The starting design was an 82-residue minibinder with two long helices, set against photosystem II extrinsic protein V from cyanobacteria. All structures and outcomes here came from computer prediction, and real binding may differ.

Target sequence: LTEELRTFPINAQGDTAVLSLKEIKKGQQVFNAACAQCHALGVTRTNPDVNLSPEALALATPPRDNIAALVDYIKNPTTYDGFVEISELHPSLKSSDIFPKMRNISEDDLYNVAGYILLQPKVRGEQWG

Starting binder sequence: GAARTAKEERELERLWRELRQLKAEIRAVDKKLQAVEAANAKGPSAANKKQIRELEKIIDEYEADIFKVVHQIFRILFIPRR

The two are predicted to dock like this:
């Protein structure tokens, strides 16, 4: 994995950051533990029309195609159009009583899993999403 | 979009009740898991580690049931009807 492949937008303003190989590895572990039951290979098993492809993330409201936006989503999940908070129906830091695997997810874990998600289309292409 | 039918409203009511029950059950198991995790942190042992794995398996089973119910609720509430 080159440094260029590990470079991601961190916000909507075009700023970027490089995630280390260690951060990517931690992101993978978090994703497999807390996300992959529904999102393996970037799909959304509960709603196949909305997945984790770059195109789907960019078209969300607000767009979720950067690290800060993905981190915010995991803290405050909404419907795709952004109008309804769904923490009772989607894993989040607010709903660890229903989704206990969220109980120990740190800020660093959120950063790392967001980078892992954004990495996957770069290495898997259309097999992701 | 179209308004939900009376059948869909009854099904949604049933699904919310089931989710509340599963919520109570998984919370009880998770509280026990937290207690065993704390005991193991103070004194790691094979017995505590085995109990953690067993409780995590039970949580996985409840979580699968929760996702099933949540999927059905989400579809009724938010997936456009044809």

Along the binder's first helix, Trp16, Lys23, Ile26 and Arg27 rested on the target's Leu89, Ile98, Pro100 and Asp97, respectively, while Asp30 and Glu37 formed salt bridges with the target's Arg103. On the second helix, Asp60 and Glu63 paired with the target's Lys101, and a largely hydrophobic stripe from Ile66 to Phe78 lay mostly across target loops. Each variant changed one binder residue in the baseline, the best design up to that point.

## Variant 1: I79P

The prediction was that I79P weakened binding. Ile79, in the binder's tail just past the second helix, only grazed the target's Asn47, and proline made no lasting contact. The binder's Phe78 also lost the target's Ile86, and its Ile66 lost Ile98. Proline restricts the backbone, so it may have disturbed the neighboring helix end. The starting design remained the baseline.

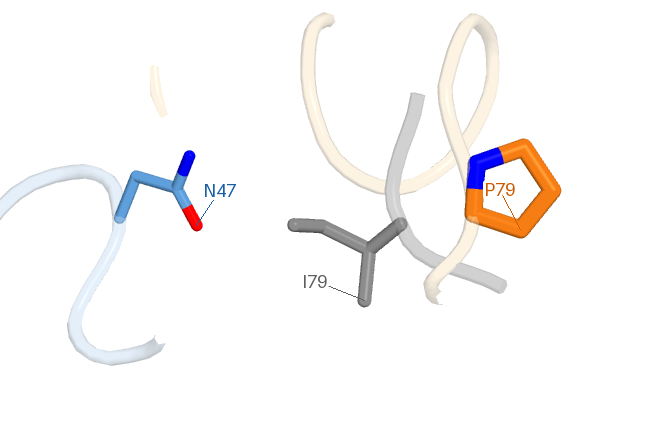
I79P near the target's Asn47, with the old side chain in gray, the new one in orange and target residues in blue. Only one of the repeated predictions is pictured each time, with dashes for its possible hydrogen bonds; the text goes by what most predictions agree on, which may be fewer bonds.

## Variant 2: F78V

What F78V did to predicted binding was essentially nothing. At the end of the binder's second helix, Phe78 had covered the target's Thr79, Val84 and Ile86, whereas the small valine merely brushed Asn47. Elsewhere, the binder's Lys23, Ile26 and Phe67 picked up the target's Glu88, Ile98 and Thr46, respectively. Either these gains compensated or the ring had contributed little. The mutation was not kept.

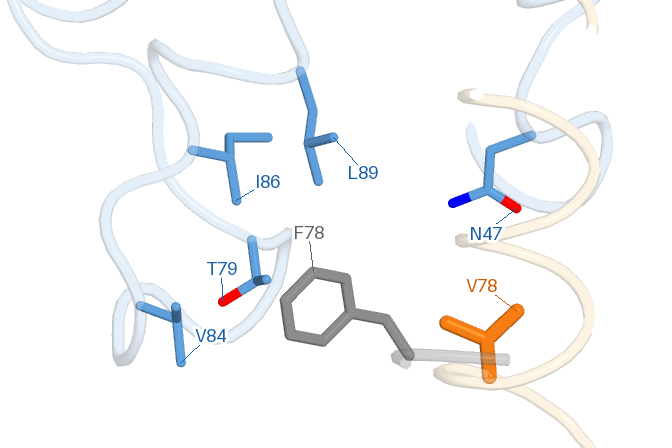
F78V with the target's Asn47, Thr79, Val84, Ile86 and Leu89.

## Variant 3: E37A

The E37A variant was predicted to associate with the target less readily than the baseline. Glu37, on the binder's first helix, had formed a salt bridge with the target's Arg103. Alanine has neither the charge nor the reach for this and made no steady contact, which probably explained the cost. Glu37 stayed.

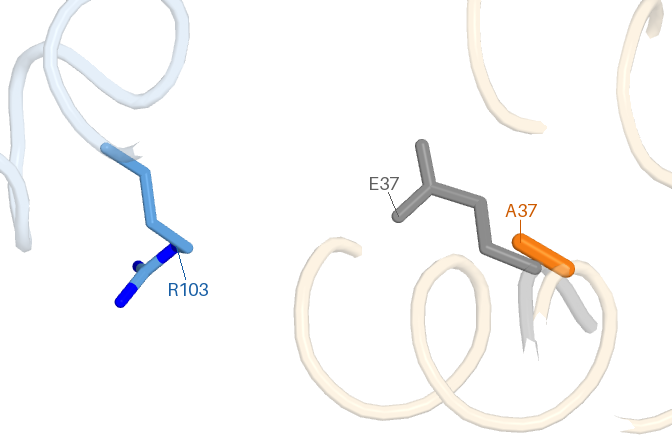
E37A beside the target's Arg103.

## Variant 4: I59Y

For I59Y, the computed binding outlook was negative. Ile59, on the binder's second helix, lay at the fringe of the target's Pro100, and the larger tyrosine leaned on Lys101. However, the binder's Asp60 and Glu37 lost their salt bridges to Lys101 and Arg103, and Ile66 left the target's Ile98. The new contact apparently displaced more useful ones, and the baseline stood.

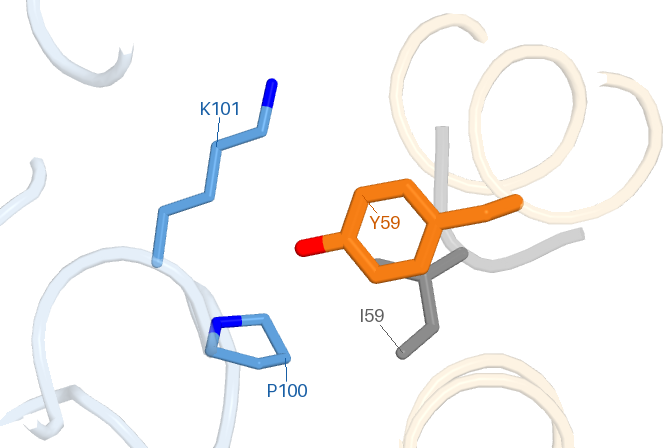
I59Y next to the target's Pro100 and Lys101.

## Variant 5: D30W

D30W was expected to lower affinity sharply. Asp30, midway along the binder's first helix, had nestled against the target's Pro100 and paired with Arg103. With tryptophan, the complex could not be placed reliably, so its contacts were unknown. A bulky, neutral ring plausibly suited neither the space nor the nearby positive charge. It was discarded.

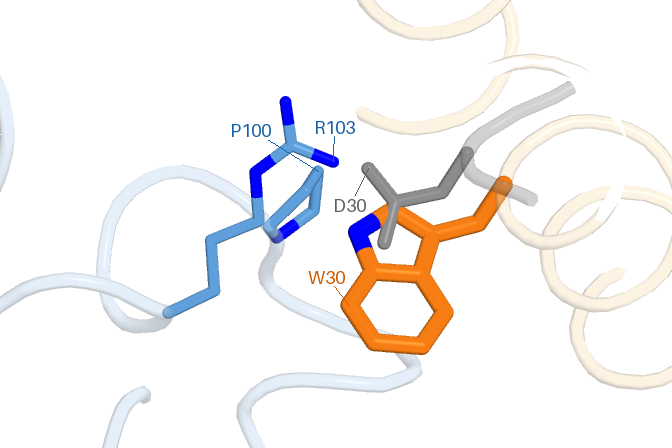
D30W with the target's Pro100 and Arg103.

## Variant 6: K23F

Benchmarked against the baseline, K23F ranked higher for predicted binding. Lys23, on the binder's first helix, had touched only the target's Ile98, while phenylalanine lay against both Ile98 and Glu88. Its neighbors joined in, Trp16 reaching Glu88 and both Ile26 and Arg27 reaching Ile98, although Ile66 let go of Ile98 and Phe78 left the target's Val84 and Ile86.

A flat, nonpolar ring can cover both a hydrophobic side chain and the carbon stem of a glutamate, which may have consolidated this patch. K23F became the baseline.

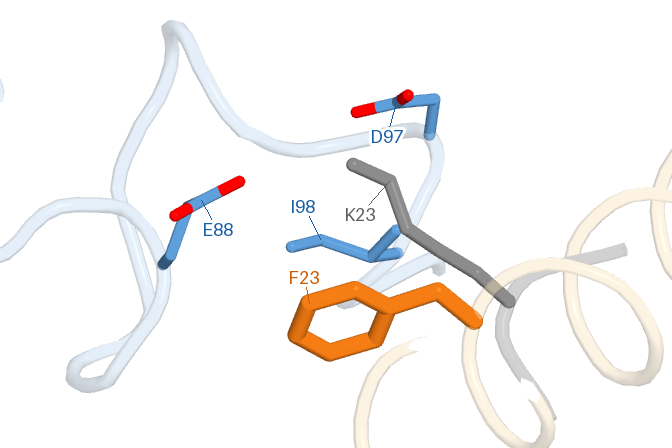
K23F among the target's Glu88, Asp97 and Ile98.

## Variant 7: E63V

The forecast was that E63V left binding about unchanged. Glu63, on the binder's second helix, had lain along the target's Lys101 and formed a salt bridge with it. Valine touched the target's Gln37 instead, and the binder's Asp60 gained a backbone hydrogen bond with Gln37. The charge at position 63 thus seemed replaceable, but the baseline stayed K23F.

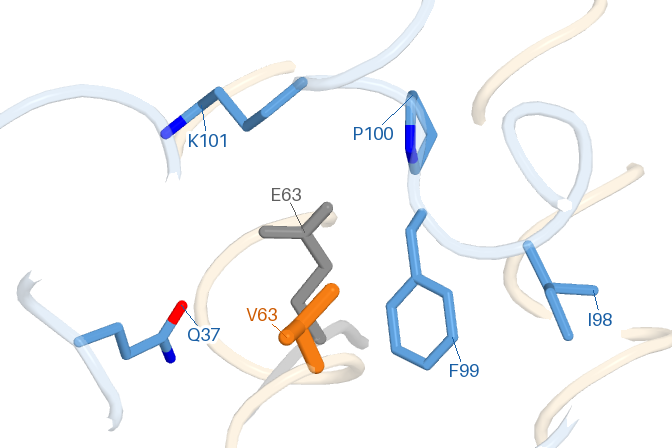
E63V with the target's Gln37, Ile98, Phe99, Pro100 and Lys101.

## Variant 8: D30E

What D30E did to modelled binding was reduce it greatly. Glutamate preserved the charge with which the binder's Asp30 engaged the target's Arg103, yet no trustworthy bound arrangement emerged. Since both tryptophan and a single extra methylene group fared badly, the space beside the target's Pro100 probably called for a short side chain. Asp30 was retained.

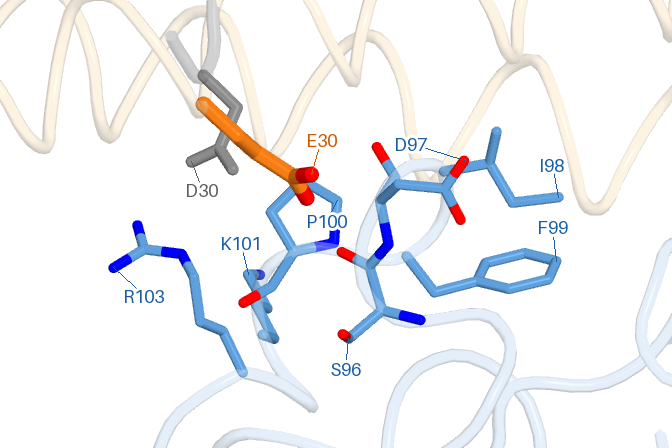
D30E, with the variant laid onto the earlier design's pose, beside the target's Ser96 through Lys101 and Arg103.

## Variant 9: E37A

Now carrying Phe23 as well, the E37A variant was again predicted to associate less readily than the baseline. The salt bridge from the binder's first helix to the target's Arg103 disappeared at this position as before. At the target's Glu88, the binder's Arg20 gained a salt bridge while Trp16 lost contact. The same outcome in two backgrounds strengthened the case for keeping Glu37.

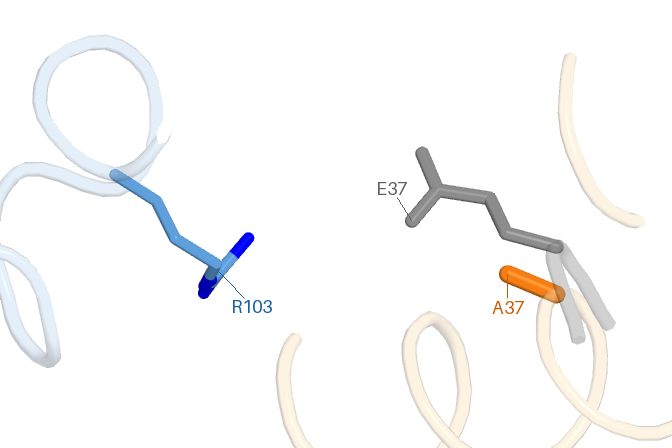
E37A and the target's Arg103.

## Variant 10: F23L

The predicted binding outlook for F23L was strongly negative. The binder's Phe23 had spanned the target's Glu88 and Ile98, but with leucine the docking became too uncertain to interpret. Leucine is also hydrophobic, though shorter and branched, which suggested that shape mattered here. The baseline was unchanged.

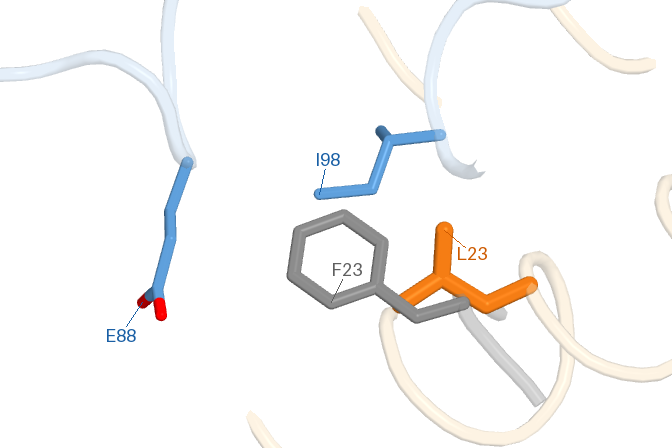
F23L beside the target's Glu88 and Ile98.

## Variant 11: F23M

F23M was expected to lower affinity substantially. Methionine held on to the target's Ile98 but missed Glu88. The binder's Trp16 also lost Glu88, Arg27 lost Ile98 and Phe67 lost Thr46, while Phe78 regained Val84. With lysine, leucine and methionine all trailing phenylalanine, a broad, rigid ring looked like the useful feature. Phe23 stayed.

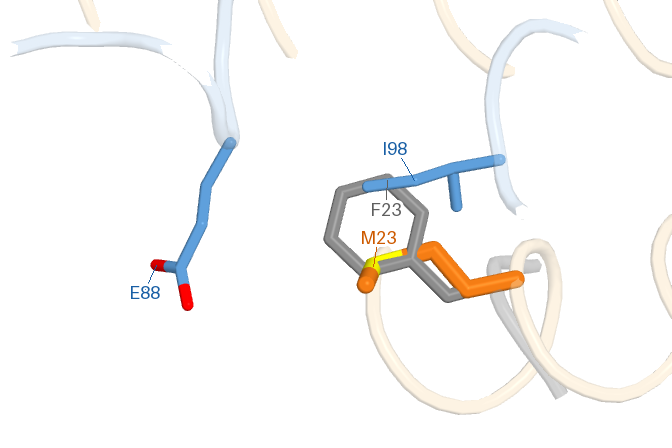
F23M with the target's Glu88 and Ile98.

## Variant 12: F67V

Set against the baseline, F67V ranked far lower for computed binding. Phe67, on the binder's second helix, had filled a site formed by the target's Gln37, Cys38, Thr46, Pro91 and Phe99. Valine reached only Cys38 and Thr46. The binder's Ile66 also lost Phe99, and Trp16 and Phe23 both lost Glu88. The ring likely served as an anchor whose removal loosened both helices, and it was kept.

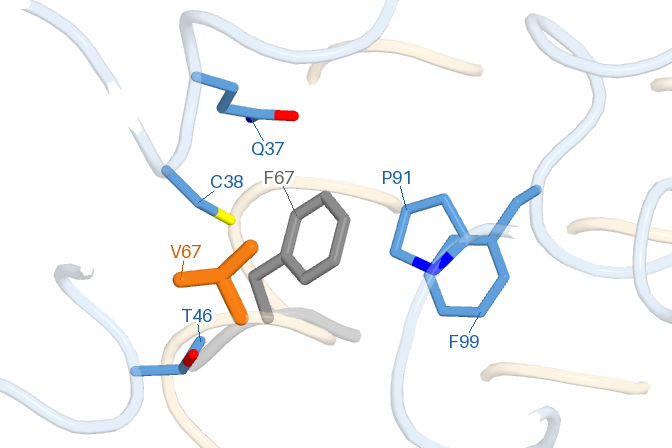
F67V amid the target's Gln37, Cys38, Thr46, Pro91 and Phe99.

## Variant 13: R27E

The prediction was that R27E weakened binding severely. Arg27, on the binder's first helix, had rested on the target's Asp97 and Ile98 and formed a salt bridge with Asp97. Glutamate put a negative charge beside that aspartate, presumably turning attraction into repulsion. The binder's Phe23 slipped off Glu88, though Asp30 settled closer against Arg103. The mutation was dropped.

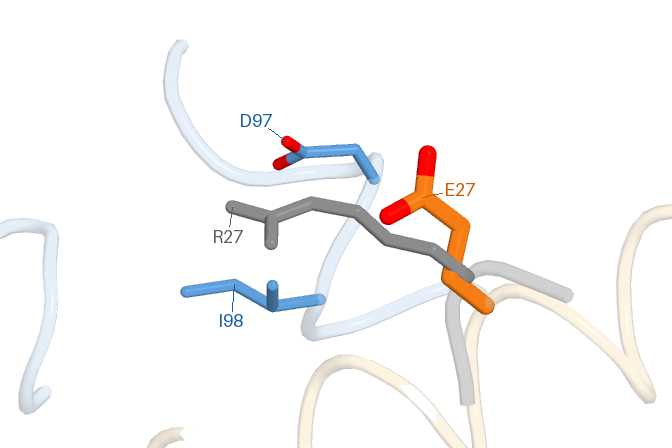
R27E facing the target's Asp97 and Ile98.

## Variant 14: W16R

What W16R did to predicted binding was cut it sharply. Trp16, early in the binder's first helix, had lain across the target's Glu88 and Leu89. Arginine could in principle have paired with Glu88, but it found no stable partner. Covering this loop with a large ring seemed to matter more than offering an opposite charge, and Trp16 remained.

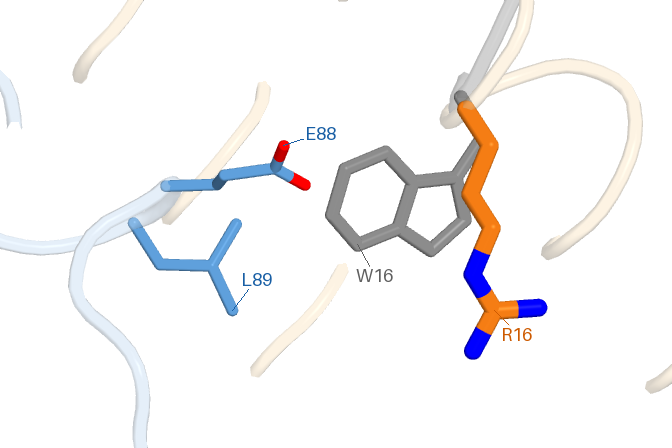
W16R by the target's Glu88 and Leu89.

## Variant 15: L33I

In the model, the L33I variant associated far less readily than the baseline. On the binder's first helix, both leucine and isoleucine only skimmed the target's Arg103, so the contacts did not explain the result. Isoleucine branches closer to the backbone and might have unsettled the helix between Asp30 and Glu37. Leu33 was kept.

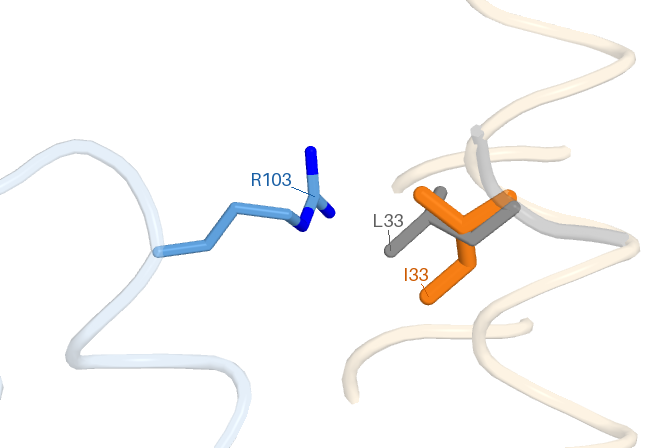
L33I near the target's Arg103.

## Variant 16: W16Q

For W16Q, the expected binding outlook was negative. Glutamine, like arginine, kept no steady hold on the target's Glu88 or Leu89, which the binder's Trp16 had covered. The penalty was milder than for arginine, a difference the contacts left unexplained. Both results suggested that a flexible polar side chain could not stand in for the ring, so the baseline held.

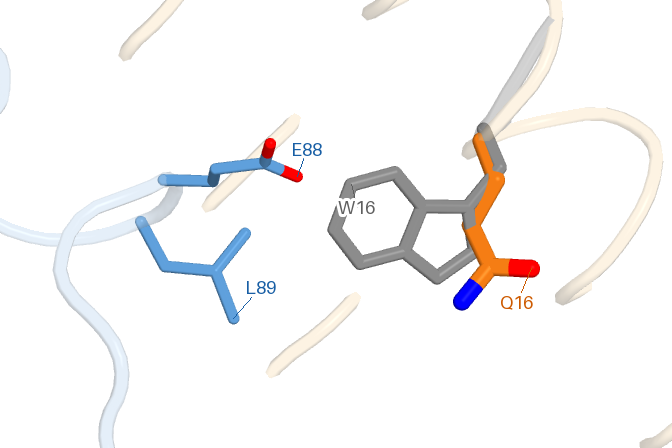
W16Q with the target's Glu88 and Leu89.

## Variant 17: R27A

R27A was expected to lower affinity greatly. Alanine scarcely reached the target's Asp97 and gave up both the salt bridge and the contact with Ile98. The binder's Phe23 also lost Glu88, and Ile66 lost Phe99. Because alanine carries no charge, repulsion was not needed for a large loss here, and arginine's own charge and reach probably mattered. Arg27 stayed.

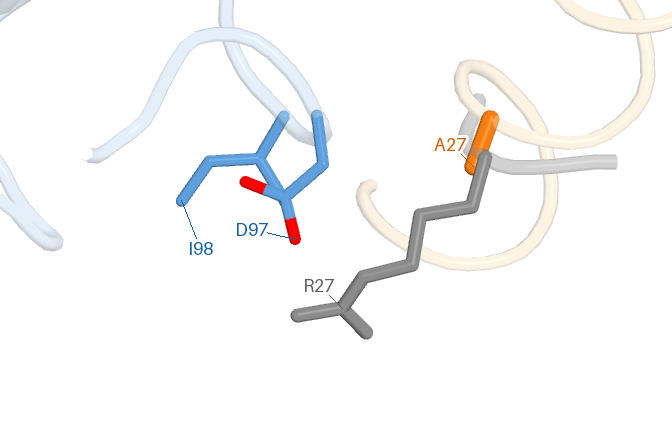
R27A beside the target's Asp97 and Ile98.

## Variant 18: E63Y

Compared with the baseline, E63Y ranked higher for predicted binding. Where the binder's Glu63 had engaged only Lys101, tyrosine fitted against the target's Gln37, Phe99, Pro100 and Lys101 and hydrogen-bonded to the backbone of Phe99 and Lys101. The binder's Arg20 gained a salt bridge with Glu88, and Asp60 a backbone hydrogen bond with Gln37. Phe67 ceded its contact with Phe99, and Arg27 lay less closely against Asp97 while still pairing with it.

Valine had produced the same Asp60 bond without any benefit, so the gain more likely came from tyrosine's combination of a space-filling ring and a hydroxyl group. E63Y joined K23F in the baseline.

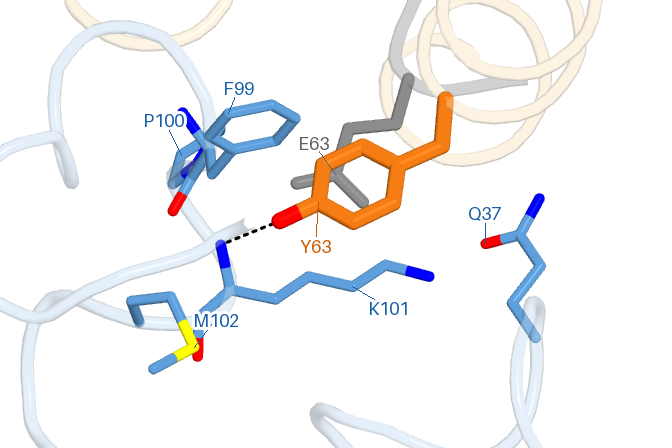
E63Y with the target's Gln37, Phe99, Pro100, Lys101 and Met102.

## Variant 19: P80L

The forecast was that P80L left binding essentially unchanged. Position 80 sat in the binder's tail, where neither proline nor leucine made lasting contact with the target. The added hydrophobic surface apparently had nothing to cover, and the mutation was not carried forward.

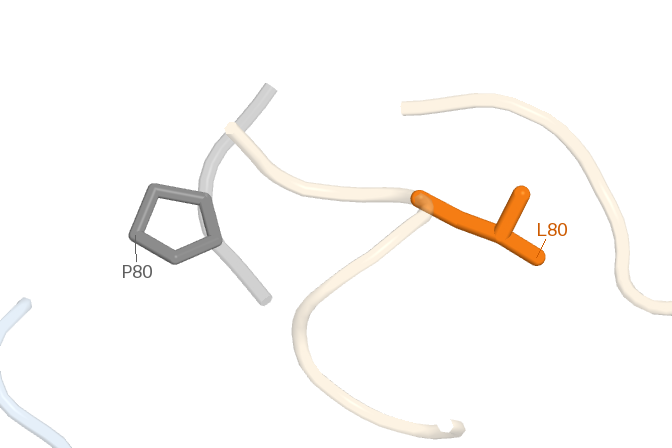
P80L, with the old binder laid onto the new pose and no target residue close enough to be drawn.

## The resulting design

The best design overall was K23F/E63Y. It ranked far above the start for predicted binding, and its interface was modelled with confidence.

Final binder sequence: GAARTAKEERELERLWRELRQLFAEIRAVDKKLQAVEAANAKGPSAANKKQIRELEKIIDEYYADIFKVVHQIFRILFIPRR

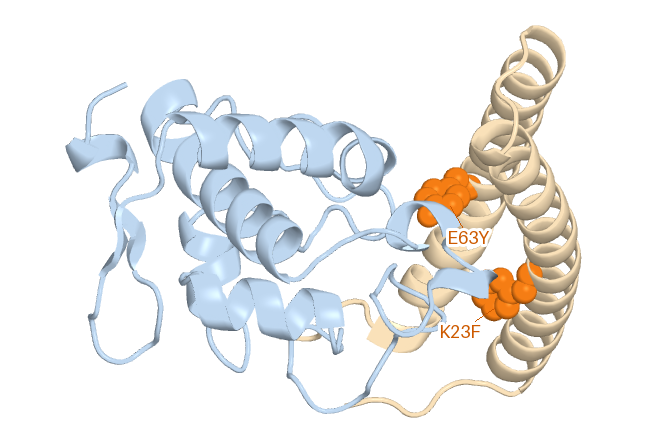
The whole final complex, with the target in pale blue, the binder in pale orange and the K23F/E63Y side chains as orange spheres.

## What the target wanted from a binder

The predictions favored aromatic side chains at four binder positions. Trp16 covered the target's Glu88 and Leu89, Phe23 spanned Glu88 and Ile98, and Phe67 filled the site around Gln37, Cys38, Thr46 and Pro91. Tyr63 combined ring contacts with hydrogen bonds to the backbone of Phe99 and Lys101.

They also favored well-placed charges: a long, positive Arg27 opposite the target's Asp97, and a short Asp30 together with Glu37 opposite Arg103. The binder's Asp60 and Arg20 paired with Lys101 and Glu88, though neither was mutated to test its worth. Positions 78 and 80 tolerated the substitutions tried.

The changes to avoid, according to the predictions, were nonaromatic replacements at 16, 23 and 67, removing the charges at 27 or 37, and enlarging residue 30. Tyrosine at 59, isoleucine at 33 and proline at 79 were also disfavored, even though the original residues there had hardly touched the target.